# Side-chain changes in a nanobody bound to a RelE family toxin

One tyrosine stands out in this binding site: it is the only aromatic side chain there, set among leucines, glutamines and a few basic residues. The site belongs to a type II toxin-antitoxin system RelE family toxin from Planococcaceae, and the binder is a nanobody. Toxins of this family typically block translation by cutting messenger RNA. Structures and binding effects alike come from computation; nothing here is measured.

Target sequence: MLKILLDKQPRKFLQKQEKSVQLRIYNALQGLKEIPPVGDIRKMQGRQDSYRLRVGTYRAIYTIDYVSETVHILTIDNRGSIY

Starting nanobody sequence: QVQLQESGGGLVAAGGSLRLSCAASGNVDSIFTVGWYRQAPGKERELVASINFLGMKNYADSVKGRFTISRDNAKNTVYLAMASLKPEDTAVYYCAASLDGPSPREARRPSSYNYWGQGTQVTVSS

Co-folded model of the target and the binder:
Amino acid sequence: MLKILLDKQPRKFLQKQEKSVQLRIYNALQGLKEIPPVGDIRKMQGRQDSYRLRVGTYRAIYTIDYVSETVHILTIDNRGSIY
Amino acid sequence: QVQLQESGGGLVAAGGSLRLSCAASGNVDSIFTVGWYRQAPGKERELVASINFLGMKNYADSVKGRFTISRDNAKNTVYLAMASLKPEDTAVYYCAASLDGPSPREARRPSSYNYWGQGTQVTVSS
């Protein structure tokens, strides 16, 4: 199984969420460690190693580093939020 | 990058209580999960309890209801409160930190942890 590494933004984002949201997103991120990955995943256009995982109204942008066997979570946000 | 220091070990009578502390220093903001392990003579290291940065906790079946893991973020310290201690709890207790987001299953494997403390002896007399 791959490893999960959270960048600073996704770490802080999760810490602000209610426990139910934290658990939901945490469990969805575990699916990215599987081969093939499990979840509502789309490849981002123009980038070979970048993907988007959707969890309800939330989305996580991630990359995969096959050398370190790590899924790197770059951002998490809520698409239902007003910018 | 991360240093871990255990404290609070000692000799205690069966049925007694003890609280272990794991103080973290260095790049503490990168820690995902802290685990308490123990190793009795002639046995493999086993997970006792773990807590991640979101406060999700896991316990070994052998300690459920007797041990409580907790975290004080202001002090960068994780505690293991041990109650109803038994002679079979006698071991060296180690604190370990993982920077990766281990699942509950993965958190049981010592290889999931990047940093380890030196250990603190807990001895439970009959």

Nanobody residues are numbered sequentially along the chain shown, not by an antibody scheme. The distinctive tyrosine is the toxin's Tyr26. It shares a helical surface with Arg11, Leu14, Gln15, Gln22 and Lys33, beside a strand containing Lys3, Ile4 and Leu6. In the starting model, CDR2 of the nanobody lays Phe53, Leu54 and Met56 along the helices. CDR3 pairs its backbone with toxin Ile4 through Gly101 and forms a salt bridge to toxin Lys33 through Glu106. CDR1 reaches toxin Arg11 with backbone hydrogen bonds. Each candidate below is compared with the template, the best design so far.

1. The first candidate carries N52M/P104Y, in CDR2 and CDR3. The modelled interface deteriorates sharply, and the template stays. Asn52 and Pro104 both sit at the margin of toxin Tyr26 with only slight contact, and neither replacement is placed confidently. The contacts do not explain so large a loss, and the pair cannot be separated here.

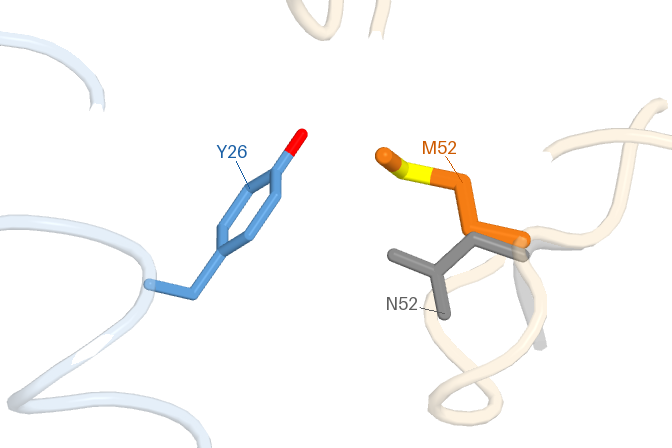
Close-up of N52M, with the old side chain in gray, the new one in orange and toxin Tyr26 in blue. Throughout, dashed lines are the polar contacts of just the one model drawn; the text goes by what most predictions agree on, which may be fewer bonds.

2. F53L changes the centre of CDR2. With it the modelled interface deteriorates, so the template is kept. Phe53 lies against toxin Leu6, Arg11 and Gln15; Leu53 keeps the last two but loses Leu6. Nearby, backbone hydrogen bonds to toxin Arg11 shift from Asp29 to Ser30 and Leu99, while Leu54 trades toxin Gln15 for Tyr26 and Met56 loses Gln22. The smaller side chain probably covers this patch less fully than the aromatic ring.

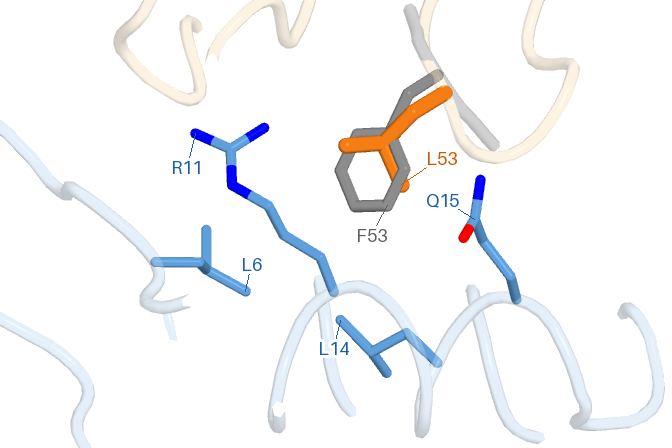
Close-up of F53L beside toxin Leu6, Arg11, Leu14 and Gln15.

3. One position along CDR2, the next candidate has L54F. A sharp deterioration of the modelled interface follows, and the change is dropped. In the template, Leu54 packs against toxin Leu14, Gln15 and Gln22. Phe54 has no reliable placement, so its own contacts cannot be read. A likely reason is size: the bulkier ring may not fit where leucine does.

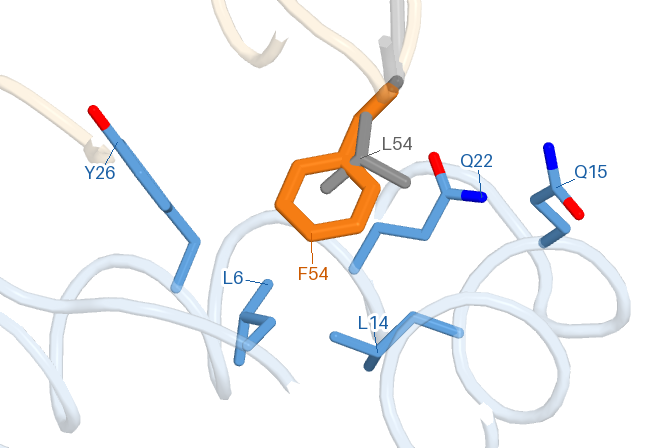
Close-up of L54F near toxin Leu6, Leu14, Gln15, Gln22 and Tyr26.

4. L54N tests the same position with a polar side chain. Again the modelled interface deteriorates sharply, leaving the template as it was. Leucine's packing against toxin Leu14, Gln15 and Gln22 is no longer seen with confidence, since the model does not settle Asn54. Asparagine is close to leucine in size but polar, which probably suits the contact with Leu14 poorly.

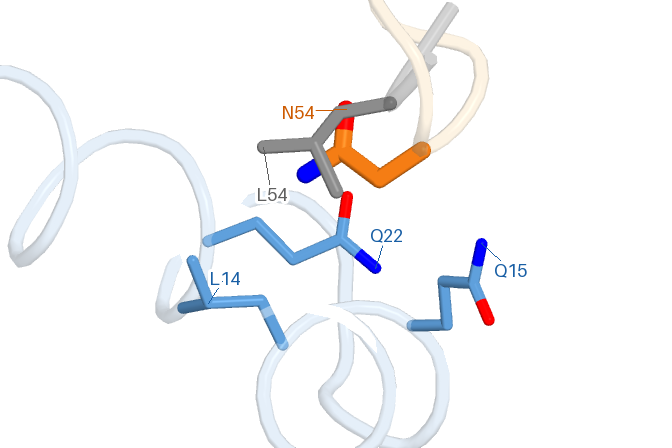
Close-up of L54N near toxin Leu14, Gln15 and Gln22.

5. S30D/G101L joins a change in CDR1 to one in CDR3. The modelled interface improves, and this candidate becomes the template. Residue 30 only grazes toxin Arg11 before and after. Leu101 keeps glycine's backbone pairing with toxin Ile4 and backbone hydrogen bond to Lys33, and its new side chain packs on Ile4 and Tyr26. Phe32 moves from toxin Tyr26 to Arg11, while Pro104 gains Tyr26. The added nonpolar contact may help, but the two changes arrive together and their shares remain unknown.

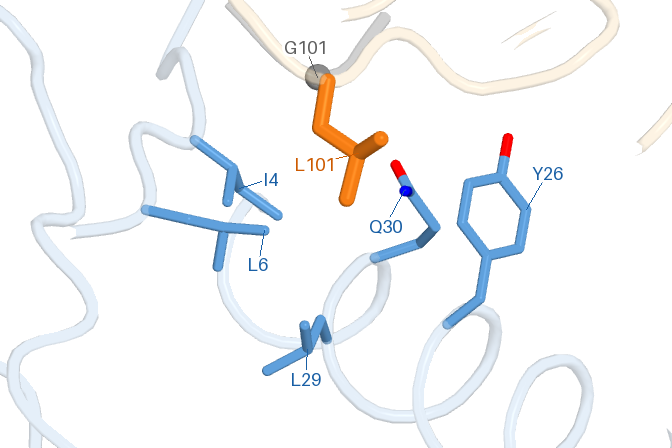
Close-up of G101L near toxin Ile4, Leu6, Tyr26, Leu29 and Gln30.

6. N52L returns to CDR2, this time alone. The modelled interface deteriorates; the template holds. Asn52 hardly meets toxin Tyr26, whereas Leu52 packs on it, yet Met56 loses its contact with toxin Gln22. The extra nonpolar contact evidently does not pay for itself in the prediction, perhaps because it comes at a neighbour's expense.

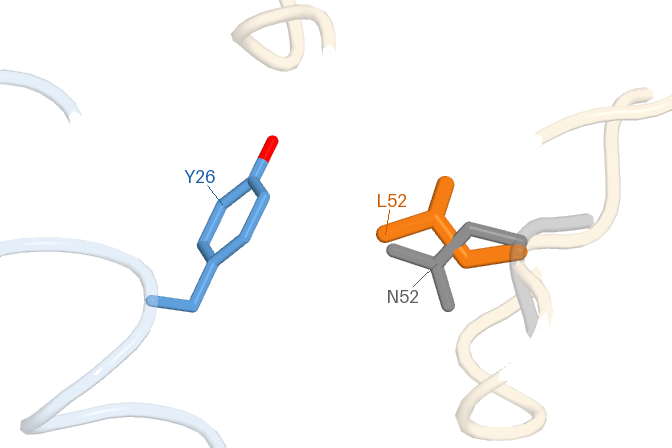
Close-up of N52L beside toxin Tyr26.

7. P102N, in CDR3, leaves the modelled interface essentially unchanged, and the template is not replaced. Residue 102 contacts toxin Tyr26 through a backbone hydrogen bond, which Asn102 retains. Around it, Phe32 exchanges toxin Leu6 and Arg11 for Tyr26, Leu101 gains Leu29, and Met56 loses Gln22. Keeping the backbone bond may be why the swap is tolerated.

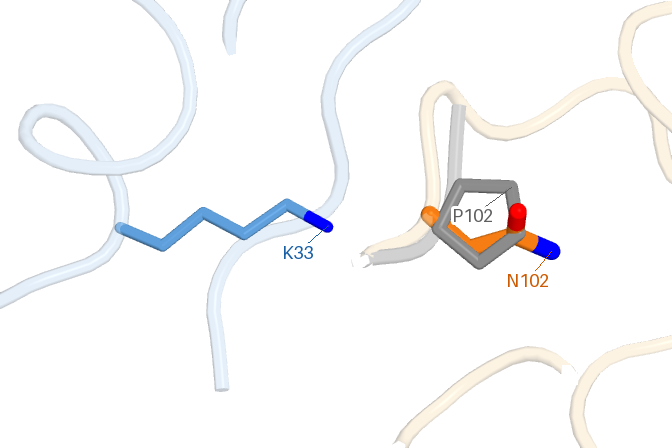
Close-up of P102N, with toxin Lys33 drawn.

8. In F53R, a long, positively charged side chain takes the place of the CDR2 phenylalanine. The modelled interface deteriorates, and the change is not carried forward. Phe53 packs on toxin Leu6, Arg11 and Gln15, but Arg53 merely brushes Gln15. Phe32 also loses toxin Arg11, and Leu54 loses Gln15. Placing a positive charge near toxin Arg11 is probably unfavourable.

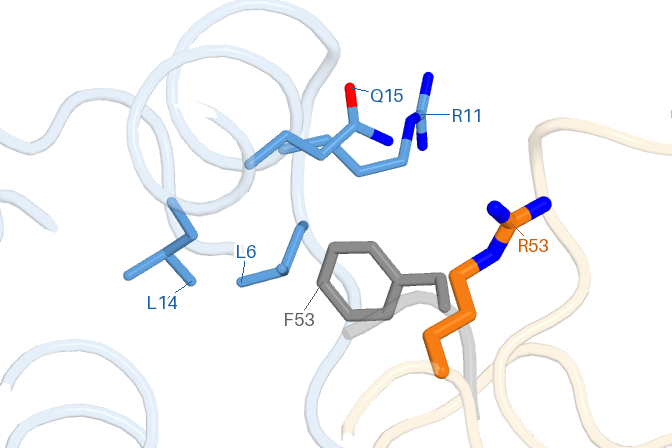
Close-up of F53R near toxin Leu6, Arg11, Leu14 and Gln15.

9. S103D puts an acid in CDR3, close to toxin Lys33. The modelled interface deteriorates sharply, so the template remains. Ser103 has only marginal contact with toxin Tyr26, Gln30 and Lys33; Asp103 is equally marginal, touching Met1, Gln30 and Lys33. Meanwhile Glu106 loses its salt bridge with Lys33, Leu101 gains toxin Leu29, and Pro104 trades Tyr26 for Gln30. The lost charge pairing, with no new one in its place, is a plausible cause.

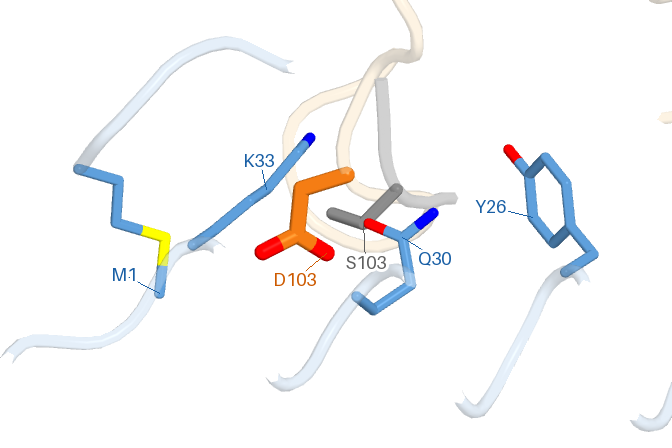
Close-up of S103D near toxin Met1, Tyr26, Gln30 and Lys33.

10. F32L trims an aromatic side chain in CDR1 to an aliphatic one. The modelled interface improves, and the template now includes Leu32 alongside Asp30 and Leu101. Both phenylalanine and leucine pack on toxin Leu6 and Arg11, so the contacts do not explain the gain. The smaller side chain may simply fit more easily.

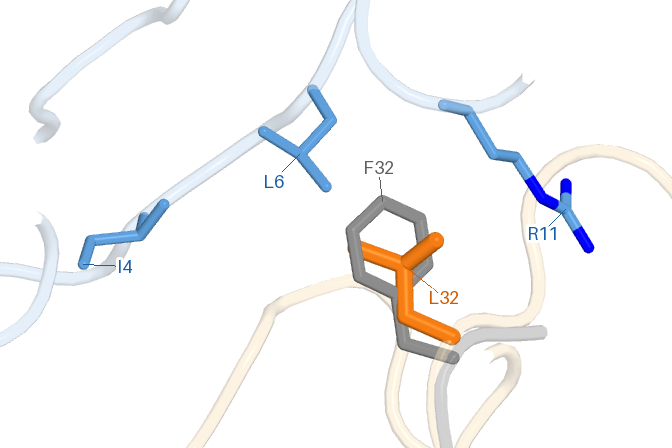
Close-up of F32L near toxin Ile4, Leu6 and Arg11.

11. P102E brings a negative charge to the CDR3 position where asparagine was tried. This time the modelled interface deteriorates, and the template is retained. The backbone hydrogen bond to toxin Tyr26 survives. What disappears lies next door: the backbone hydrogen bond from Leu101 to toxin Gln30 and the packing of Ser103 on that same glutamine. These losses may contribute, though Glu102 itself shows no new contact that accounts for them.

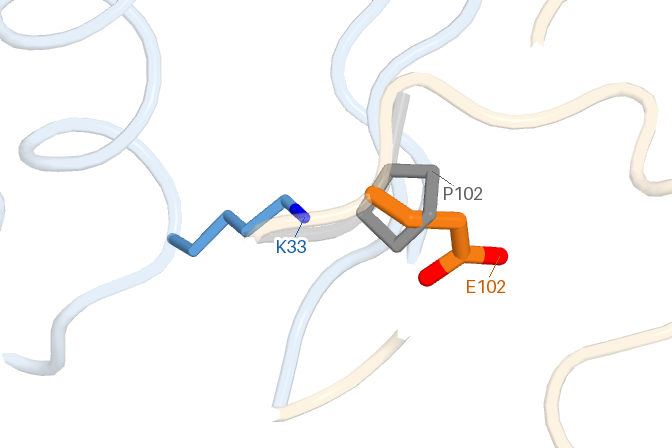
Close-up of P102E, with toxin Lys33 drawn.

12. M56Y, at the far end of the CDR2 contact, causes the modelled interface to deteriorate, and methionine stays in the template. Met56 packs on toxin Gln22, Leu23 and Tyr26. The side chain of Tyr56 hydrogen-bonds to Gln22 and to the backbone of Lys19 and still packs on Leu23, but it leaves Tyr26; Ser103 also loses Gln30. The new polar contacts probably do not make up for the lost packing.

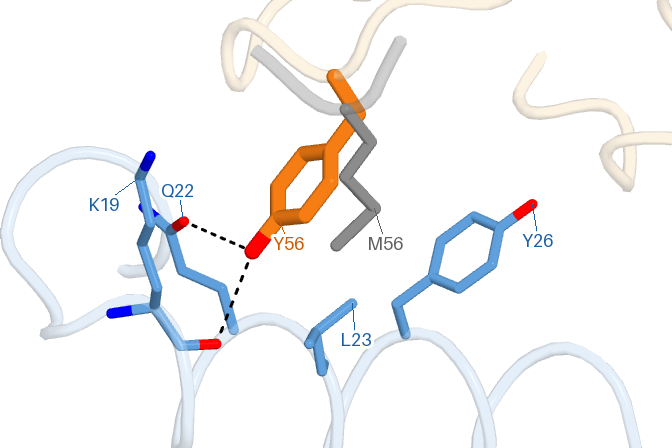
Close-up of M56Y near toxin Lys19, Gln22, Leu23 and Tyr26.

13. L101D exchanges the CDR3 leucine for an acid. The modelled interface deteriorates sharply, and the change is discarded. Leu101 pairs its backbone with toxin Ile4, packs on Ile4 and Tyr26, and makes a backbone hydrogen bond to Gln30. Asp101 keeps packing on Tyr26 and adds a side-chain hydrogen bond to it, but the other contacts go, as does residue 102's backbone bond to Tyr26. A charged group is likely a poor match for nonpolar Ile4.

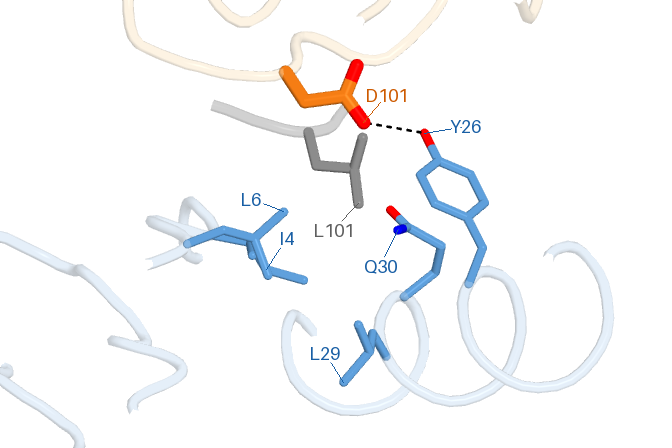
Close-up of L101D near toxin Ile4, Leu6, Tyr26, Leu29 and Gln30.

14. L99Q/L101Q makes two CDR3 leucines polar. Here too the modelled interface deteriorates sharply, and the template stands. Residue 99 scarcely meets toxin Leu5 in either form. Gln101 still packs on Tyr26 and has a backbone hydrogen bond to Lys33, but its pairing and packing with Ile4 are gone. Loss of nonpolar contact is a reasonable explanation, although the pair does not reveal how much each change costs.

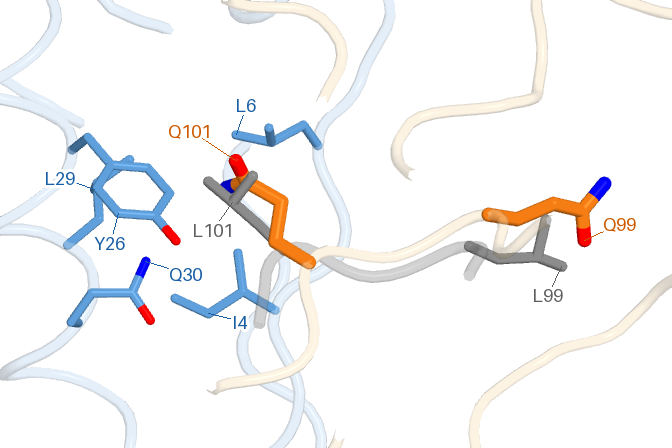
Close-up of L99Q/L101Q near toxin Ile4, Leu6, Tyr26, Leu29 and Gln30.

15. P102L places a nonpolar side chain at the CDR3 position already tested with asparagine and glutamate. The modelled interface improves, and Leu102 enters the template. Its backbone hydrogen bond to toxin Tyr26 is unchanged. Ser103 loses Gln30 and Pro104 loses Tyr26, but the side chain of neighbouring Asp100 gains a salt bridge with Lys33 and a hydrogen bond to the backbone of Ile4. That new pairing of opposite charges may account for the gain.

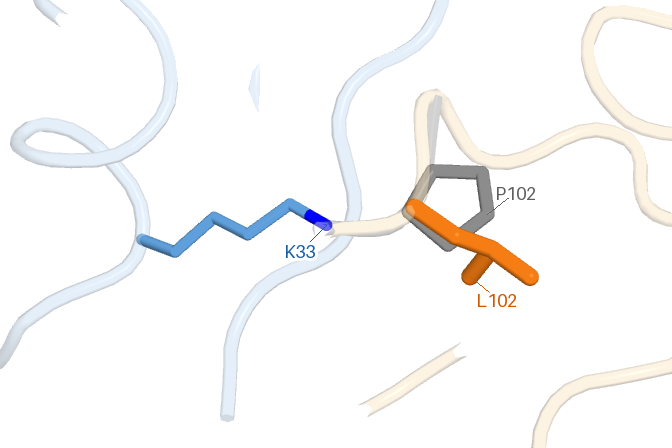
Close-up of P102L, with toxin Lys33 drawn.

16. F53G/L101R alters CDR2 and CDR3 together. The modelled interface deteriorates sharply, and the template is kept. Phe53 packs on toxin Leu6, Arg11, Leu14 and Gln15, and Leu101 on Ile4 and Tyr26; neither replacement has a dependable placement. Both changes remove a nonpolar side chain from a contact area, which probably hurts, but their separate costs cannot be told apart.

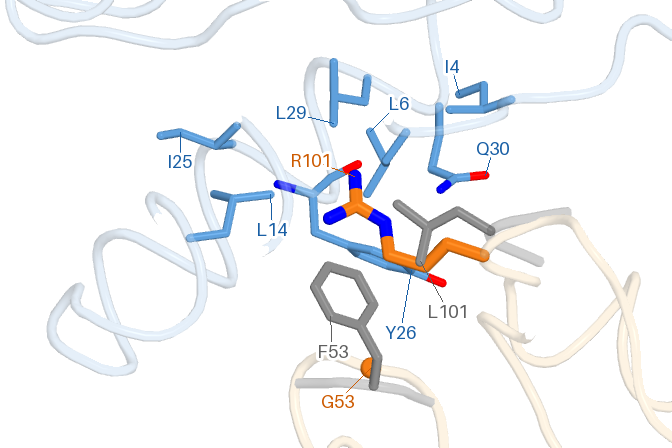
Close-up of F53G/L101R, laid onto the earlier design's pose, near toxin Ile4, Leu6, Leu14, Ile25, Tyr26, Leu29 and Gln30.

The best design overall carries S30D, F32L, G101L and P102L. Its modelled interface is far better than that of the starting nanobody and is predicted with confidence.

Final nanobody sequence: QVQLQESGGGLVAAGGSLRLSCAASGNVDDILTVGWYRQAPGKERELVASINFLGMKNYADSVKGRFTISRDNAKNTVYLAMASLKPEDTAVYYCAASLDLLSPREARRPSSYNYWGQGTQVTVSS

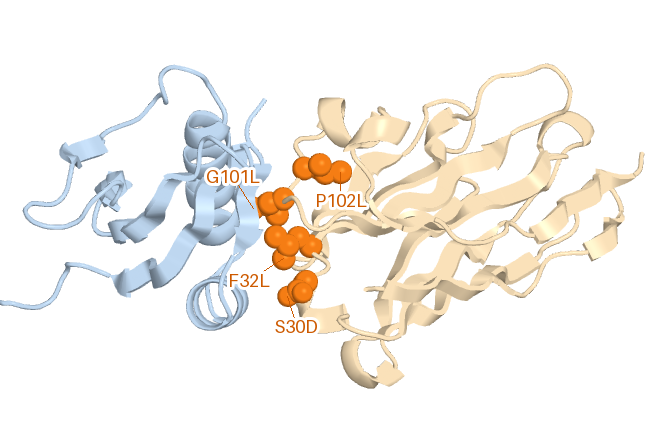
The whole final complex, with the toxin in pale blue, the nanobody in pale orange and the side chains that differ from the start as orange spheres.

Taken together, the predictions favor a binder that covers the toxin's helices with nonpolar CDR2 side chains and meets its strand with the backbone of CDR3. Position 53 favors a broad aromatic over leucine or arginine beside toxin Leu6 and Arg11. Position 54 favors leucine over both phenylalanine and asparagine, and position 56 favors methionine over tyrosine. At position 32, leucine is preferred to phenylalanine, for reasons the contacts do not show.

In CDR3, position 101 favors leucine over aspartate, where it can pack on toxin Ile4 and Tyr26 while its backbone pairs with Ile4. Its advantage over glycine is less certain, having been seen only together with S30D. Position 102 favors leucine, tolerates asparagine in place of proline and disfavors glutamate. Acids at positions 100 and 106 suit toxin Lys33, but an added acid at 103 does not help. What the predictions advise against is a positive charge near toxin Arg11, polar replacements at the leucine contacts, and extra nonpolar bulk at position 52.